Single substitutions in a nanobody designed against CEMIP

The target is a portion of human CEMIP (UniProt Q8WUJ3).

Target sequence: NDFAYIEVDGKKYPSSEDGIQVVVIDGNQGRVVSHTSFRNSILQGIPWQLFNYVATIPDNSIVLMASKGRYVSRGPWTRVLEKLGADRGLKLKEQMAFVGFKGSFRPIWVTLDTEDHKAKIFQVVPIPVVKKKKL

Starting nanobody, numbered sequentially and not by an antibody scheme: QVQLVESGGGLVQPGGSLRLSCAASGFTFSDHEMIWVRQAPGKGPEWIAYIYDSGDTFRDDSTKGRFTISRDNAKNTLYLQMTSLKPEDTALYYCARGWSTKSYHDVRGPGTQVTVSS

Predicted starting complex, target first:
């Protein structure tokens, strides 16, 4: 019943299950190359599917993440946020939205918003593609 | 061959303590983050504690203060010190590799049973 989607250049990427949704954008061309959801059963234990997915994201990719519903807000899966530029040791609240980067450096536009009611990021990424993320 | 083997489980009274060990072989243990996970019958896996290759740790809030993860890189061994055990802690406890920059494959041990019963 919660509104949860990621929007890139006007196109929305909704999620149907509680958990975390991920959209990957090629940083060179600015095209969405992947949209995947990870349900709570994957996040609650050792999230090998999510770890493998993130490990295979090409360098120079913009990675958008957003929570849907009551997601698993703690655990080993949160390590992917740190690998994508979030600060270590973050405590997630009941909702989250994240704009991250897969690469050897951390752009200044890497952003995490986490709130108990609604998390939302609207951002224009300064590399060749304008990206817009909305929870 | 990459292998993790847990030991130290058993039957213990409520309020008791156990120390679980996880012996690692076949990979460079010091390069990997490690996890303790438990799974009770009929339930999904529940992570307990995470330890970085640096030695920094995170623990699940529900076990905060009672369970402590640690590692000895010279012995290729991961530990879970459990205190103040309760019947709801009864589960199969296993170790697994966490995120690693050098390799990424499912590696977990077969587990060691912990049963807390009066």
């Amino acid at each position: 019943n919660d509104f949860a989607y990621i929007e890139v250049d006007g196109k929305k990427y909704p999620s149907s299950e509680d958990g975390i949704q991920v959209v990957v954008i090629d940083g060179n061309q600015g095209r969405v190359v992947s949209h995947t959801s990870f349900r709570n059963s994957i996040l609650q234990g050792i999230p090998w599917q999510l770890f493998n997915y993130v490990a295979t994201i090409p360098d120079n990719s913009i990675v958008l993440m957003a929570s849907k519903g009551r997601y698993v807000s703690r655990g080993p899966w949160t390590r992917v946020l740190e690998k994508l530029g979030a600060d270590r040791g973050l405590k997630l609240k009941e909702q989250m939205a994240f704009v991250g980067f897969k690469g050897s450096f951390r752009p200044i536009w890497v952003t995490l918003d986490t709130e108990d009611h609604k998390a939302k990021i609207f951002q224009v990424v300064p590399i060749p593609v304008v990206k817009k993320k909305k929870l | 061959q990459v292998q993790l083997v847990e030991s130290g489980g058993g039957l213990v009274q409520p309020g008791g303590s156990l120390r679980l060990s996880c012996a690692a072989s076949g990979f460079t243990f010091s390069d990997h983050e490690m996890i303790w996970v438990r799974q009770a019958p009929g339930k999904g896996p529940e992570w307990i504690a995470y330890i970085y290759d640096s030695g920094d740790t995170f623990r699940d809030d529900s076990t905060k203060g009672r369970f402590t993860i640690s590692r000895d890189n010279a012995k290729n061994t991961l530990y879970l010190q459990m205190t103040s055990l309760k019947p709801e802690d009864t589960a199969l406890y296993y170790c697994a590799r966490g995120w690693s920059t050098k390799s990424y494959h499912d590696v977990r041990g077969p587990g060691t049973q912990v049963t807390v019963s009066s």

None of these nanobodies has been made or assayed, and every structure and binding effect described is a computational prediction.

The first mutant carries D106V, in CDR3, and probably underperforms the starting design in silico. The substitution exchanges a negatively charged side chain for a branched, hydrophobic one of similar size. Neither nanobody can be placed reliably on the target, so there are no contacts with which to explain the difference. The starting design remains the baseline, the sequence on which the next mutant is built and against which it is judged.

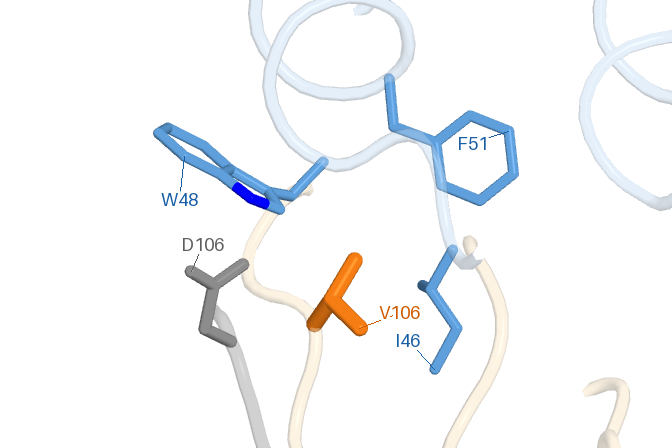
D106V with target residues I46, W48 and F51; in the close-ups, the old side chain is gray, the new one orange and the target's residues blue. Dashes in these pictures mark polar contacts in a single prediction; the text counts only contacts that most of the models share.

With E33S, in CDR1, predicted binding is probably weaker. Serine removes the charge of the glutamate and most of its reach, leaving a small hydroxyl-bearing side chain. The binding mode is uncertain both before and after, so the apparent loss cannot be traced to a particular interaction. The baseline is unchanged.

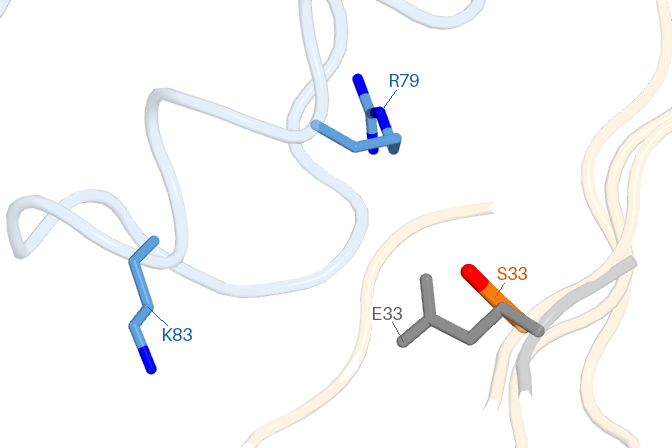
E33S, shown with target residues R79 and K83.

At the same position, E33A probably lowers predicted affinity as well. Alanine offers only a methyl group, and the nanobody again has no well-defined position on the target. Taken with the serine mutant, this tentatively suggests that a small, neutral side chain is not enough at position 33. The substitution is not kept.

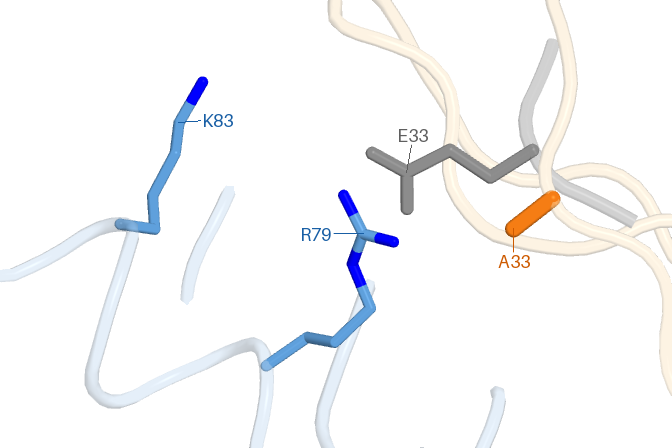
E33A, shown with target residues R79 and K83.

E33D is predicted to stabilize the complex. Whereas the baseline has no dependable binding mode, this mutant adopts a defined one, in which D33 forms a salt bridge with target R79. Aspartate keeps the charge of glutamate on a side chain shorter by one methylene group. Since serine and alanine are also shorter and bring no gain, the likely requirement is a negative charge held close to the backbone, where it can meet the arginine. The E33D mutant becomes the baseline.

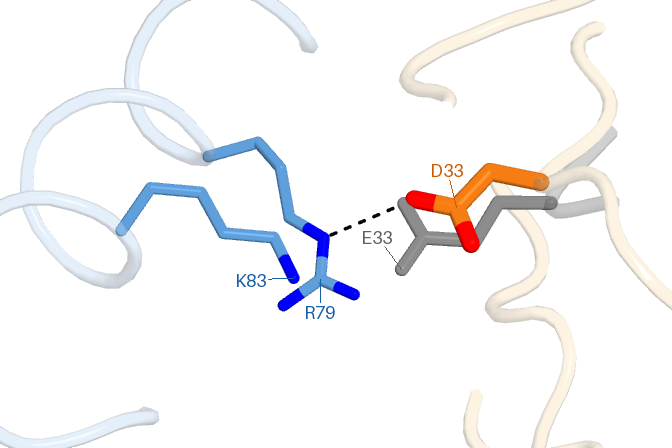
E33D, shown with target residues R79 and K83.

In CDR2, Y50P makes predicted affinity fall sharply. In the baseline, Y50 rests against target P76 and R79; with proline in its place, the nanobody no longer docks convincingly. An aromatic ring is a good partner for both a proline ring and the long side chain of arginine, and its removal plausibly leaves a gap. Proline also lacks a backbone amide hydrogen and may distort the local strand. Y50 is retained.

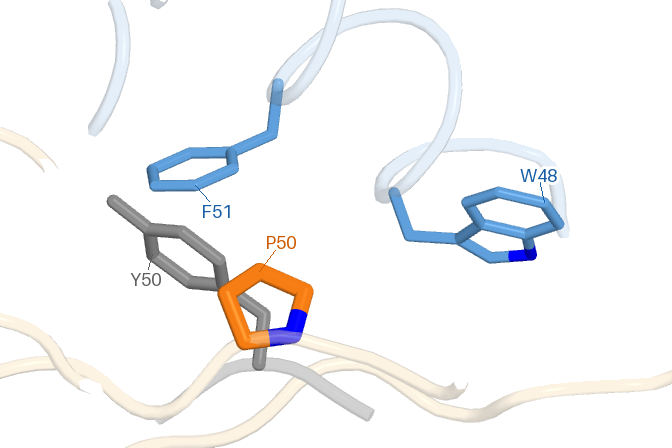
Y50P, with the previous nanobody superposed on the new pose and target residues W48 and F51 drawn.

The Y50R mutant also underperforms the baseline in silico by a wide margin. The tyrosine's packing against target P76 and R79 again gives way to an unresolved binding mode. Arginine is large and has none of proline's backbone restrictions, so the simplest reading of both mutants is that the tyrosine side chain itself matters. A positive charge near target R79 may carry a further penalty. The baseline keeps its tyrosine.

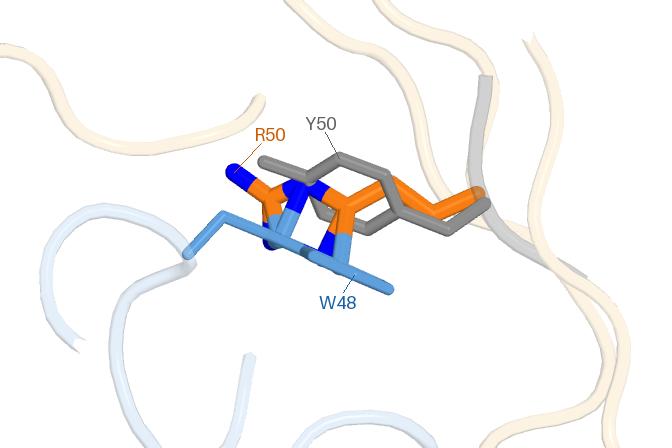
Y50R, with the previous nanobody superposed on the new pose and target residue W48 drawn.

D106F, in CDR3, is predicted to destabilize the complex. D106 lies against target W48, and the phenylalanine reaches both W48 and I46. Elsewhere, nanobody D53 gains a salt bridge with target R79, while F58 and Y94 come into contact with target R74 and I46, respectively. At the same time, nanobody I35 parts from target I46, and R108 from target W48. A hydrophobic ring looks well matched to this patch, but its bulk may shift the nanobody at the expense of existing packing. As with valine earlier, a nonpolar side chain brings no benefit here, and D106 stays.

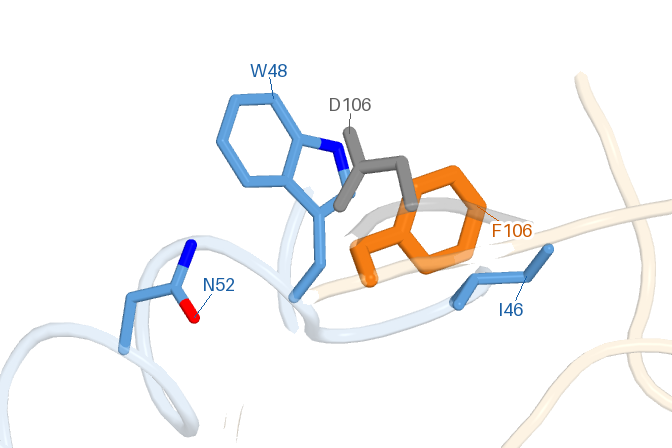
D106F, shown with target residues I46, W48 and N52.

Predicted binding is stronger with F58M, in CDR2. Phenylalanine and methionine both sit against target G75 and P76, so the contacts alone do not account for the gain. One possibility is that a flexible, unbranched side chain follows this glycine and proline surface more closely than a rigid ring can. The substitution is carried forward, making the baseline E33D+F58M.

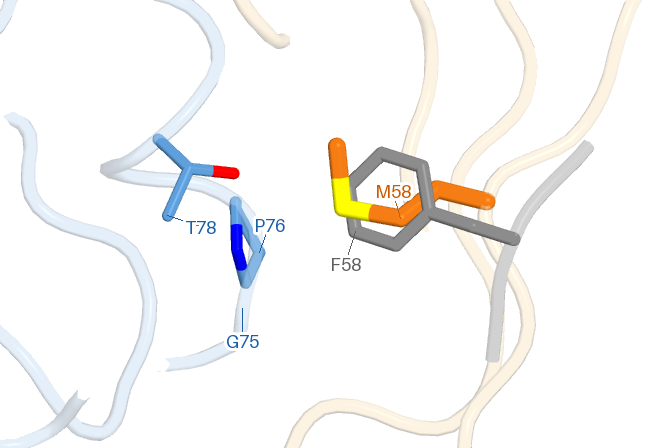
F58M, shown with target residues G75, P76 and T78.

The CDR3 mutant T101M underperforms this baseline in silico. T101 has no persistent contact with the target, whereas methionine reaches target K83 and K102. Nanobody D33 adds packing against target R79, S54 a hydrogen bond to target R88, and D61 a contact with target R74. However, M58 loses touch with target P76, and W99 with target A55. Methionine can lie along the lysine side chains but cannot pair with their charges, and the new contacts may not repay the lost packing. The substitution is dropped.

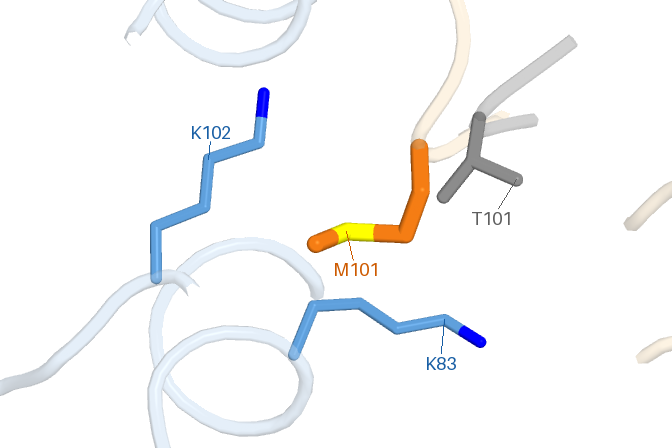
T101M, shown with target residues K83 and K102.

R97I, near the start of CDR3, leaves predicted affinity essentially unchanged. R97 makes a backbone hydrogen bond with target W48, while isoleucine makes no lasting contact. Hydrogen bonds appear between nanobody S54 and target R88, between S103 and target N52 and, through the backbone, between R59 and target R74. Packing is lost between nanobody M58, W99 and D106 and target P76, R79 and W48, respectively. These changes may roughly cancel, and the arginine side chain does not seem essential. With no clear advantage, the mutant does not replace the baseline.

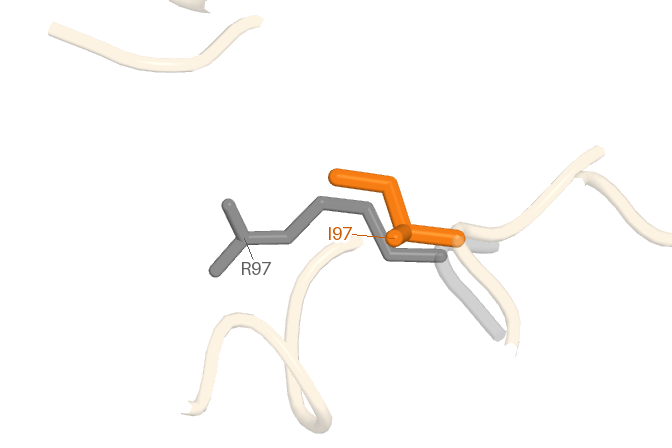
R97I, with no target residue near enough to be drawn.

At the neighboring position, G98N is predicted to destabilize the complex severely. G98 only grazes target F51, yet the asparagine mutant cannot be placed on the target with any certainty. Glycine fits tight spaces and allows backbone conformations that most residues disfavor, so an added side chain may crowd the interface or reshape CDR3 next to W99. A residue can thus matter greatly while making little contact of its own. G98 is kept.

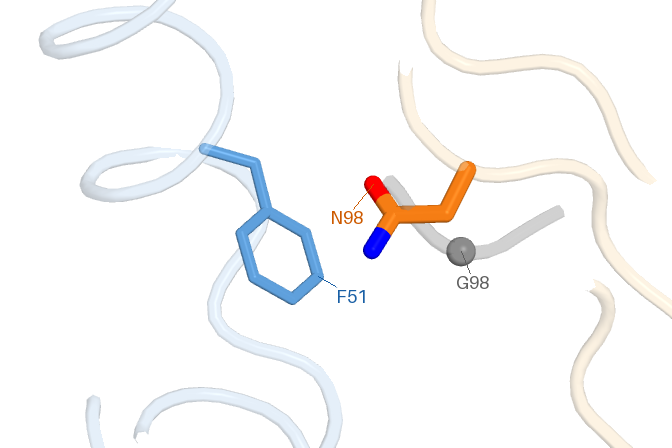
G98N, shown with target residue F51.

Predicted affinity rises with T101E, in CDR3. Where threonine has no steady partner, glutamate forms a salt bridge with target K83. Methionine reaches the same lysine and fares worse than threonine, which suggests that the benefit comes from complementary charge more than from added length. The baseline becomes E33D+F58M+T101E.

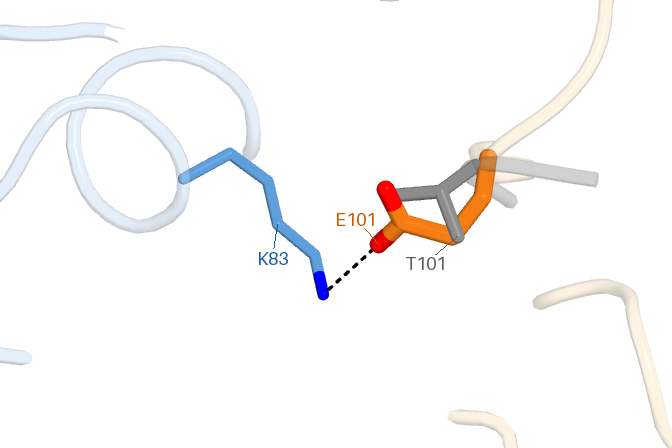
T101E, shown with target residue K83.

A96I, at the base of CDR3, gives weaker predicted binding. Alanine sits against target I46, whereas isoleucine meets target W48 instead. Nanobody W47 picks up contacts with target G45 and I46, and D53 forms a salt bridge with target R88. In exchange, nanobody I35 leaves target P76, W99 leaves target V80, and the salt bridge between E101 and target K83 breaks. Such widespread changes suggest that the larger, branched side chain pushes the nanobody into a less favorable position. The alanine is retained.

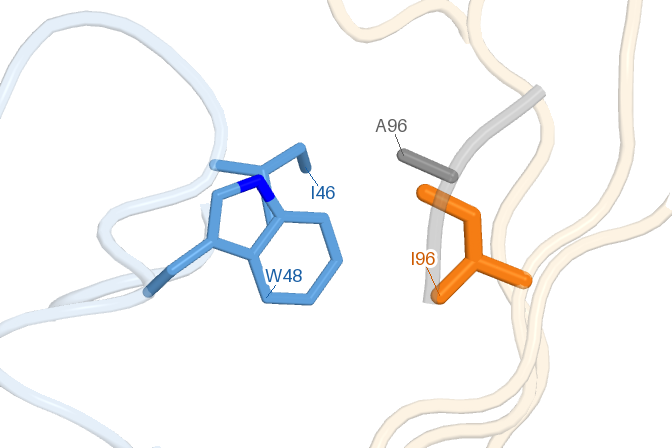
A96I, shown with target residues I46 and W48.

The S103Y mutant, also in CDR3, underperforms the baseline in silico. Serine only brushes target N52 and T56, and tyrosine packs against both. Nanobody P45 and M58 gain contacts with target G45 and G75, respectively, and R59 gains a backbone hydrogen bond with target R74, but the adjacent Y104 loses its packing against target W48. The new ring may displace its neighbor from an aromatic contact that is worth more than the additions. The substitution is not adopted.

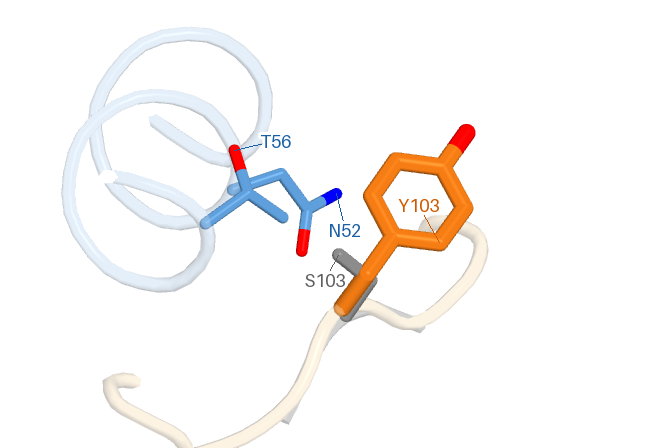
S103Y, shown with target residues N52 and T56.

The best design of the series is E33D+F58M+T101E, which far outperforms the starting nanobody in silico. Its interface is modelled with moderate confidence.

Final sequence: QVQLVESGGGLVQPGGSLRLSCAASGFTFSDHDMIWVRQAPGKGPEWIAYIYDSGDTMRDDSTKGRFTISRDNAKNTLYLQMTSLKPEDTALYYCARGWSEKSYHDVRGPGTQVTVSS

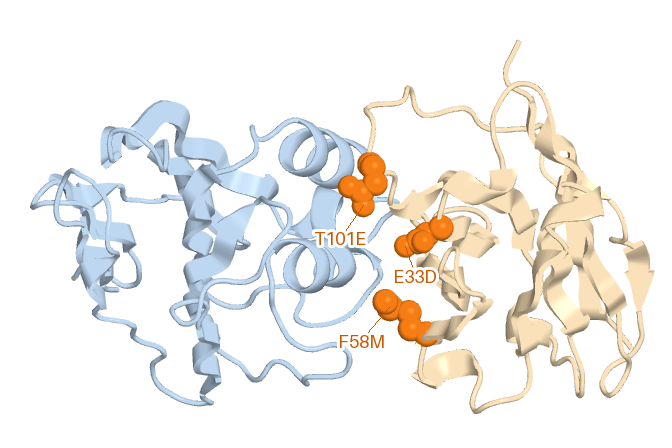
The whole final complex, with the target in pale blue, the nanobody in pale orange and the side chains introduced by E33D+F58M+T101E as orange spheres.

The predictions favor a binder that meets this target's basic residues with acidic side chains. In the final model, nanobody D33 pairs with target R79, E101 with target K83, D56 with target R88 and framework D61 with target R74. Only the first two pairings are probed by substitution: the short aspartate is preferred at position 33, and glutamate is preferred to threonine or methionine at 101. Methionine is favored over phenylalanine at 58, although it is not among the steady contacts of the final model.

Aromatic residues supply much of the modelled packing. Nanobody Y50 covers target P76 and R79 and tolerates neither replacement tried. The others are inferred from contacts alone: W99 spans target F51, V54, A55, R79, V80 and K83; Y52 lies against target R79, E82 and R88 and hydrogen bonds to that glutamate; and W47 meets target G75 and P76, with nanobody I35 also on the proline. Target I46 is met by nanobody V37, A96 and R108. Target W48 is held by Y104 and by D106, which hydrogen bonds to it as well.

The predictions also favor keeping nanobody A96 and G98 small. They argue against proline or arginine at 50, tyrosine at 103 and phenylalanine at 106, and less firmly against valine at 106 and small neutral residues at 33. On this surface, a well-placed charge is expected to help more than added bulk, which repeatedly gains new contacts while disturbing those already in place.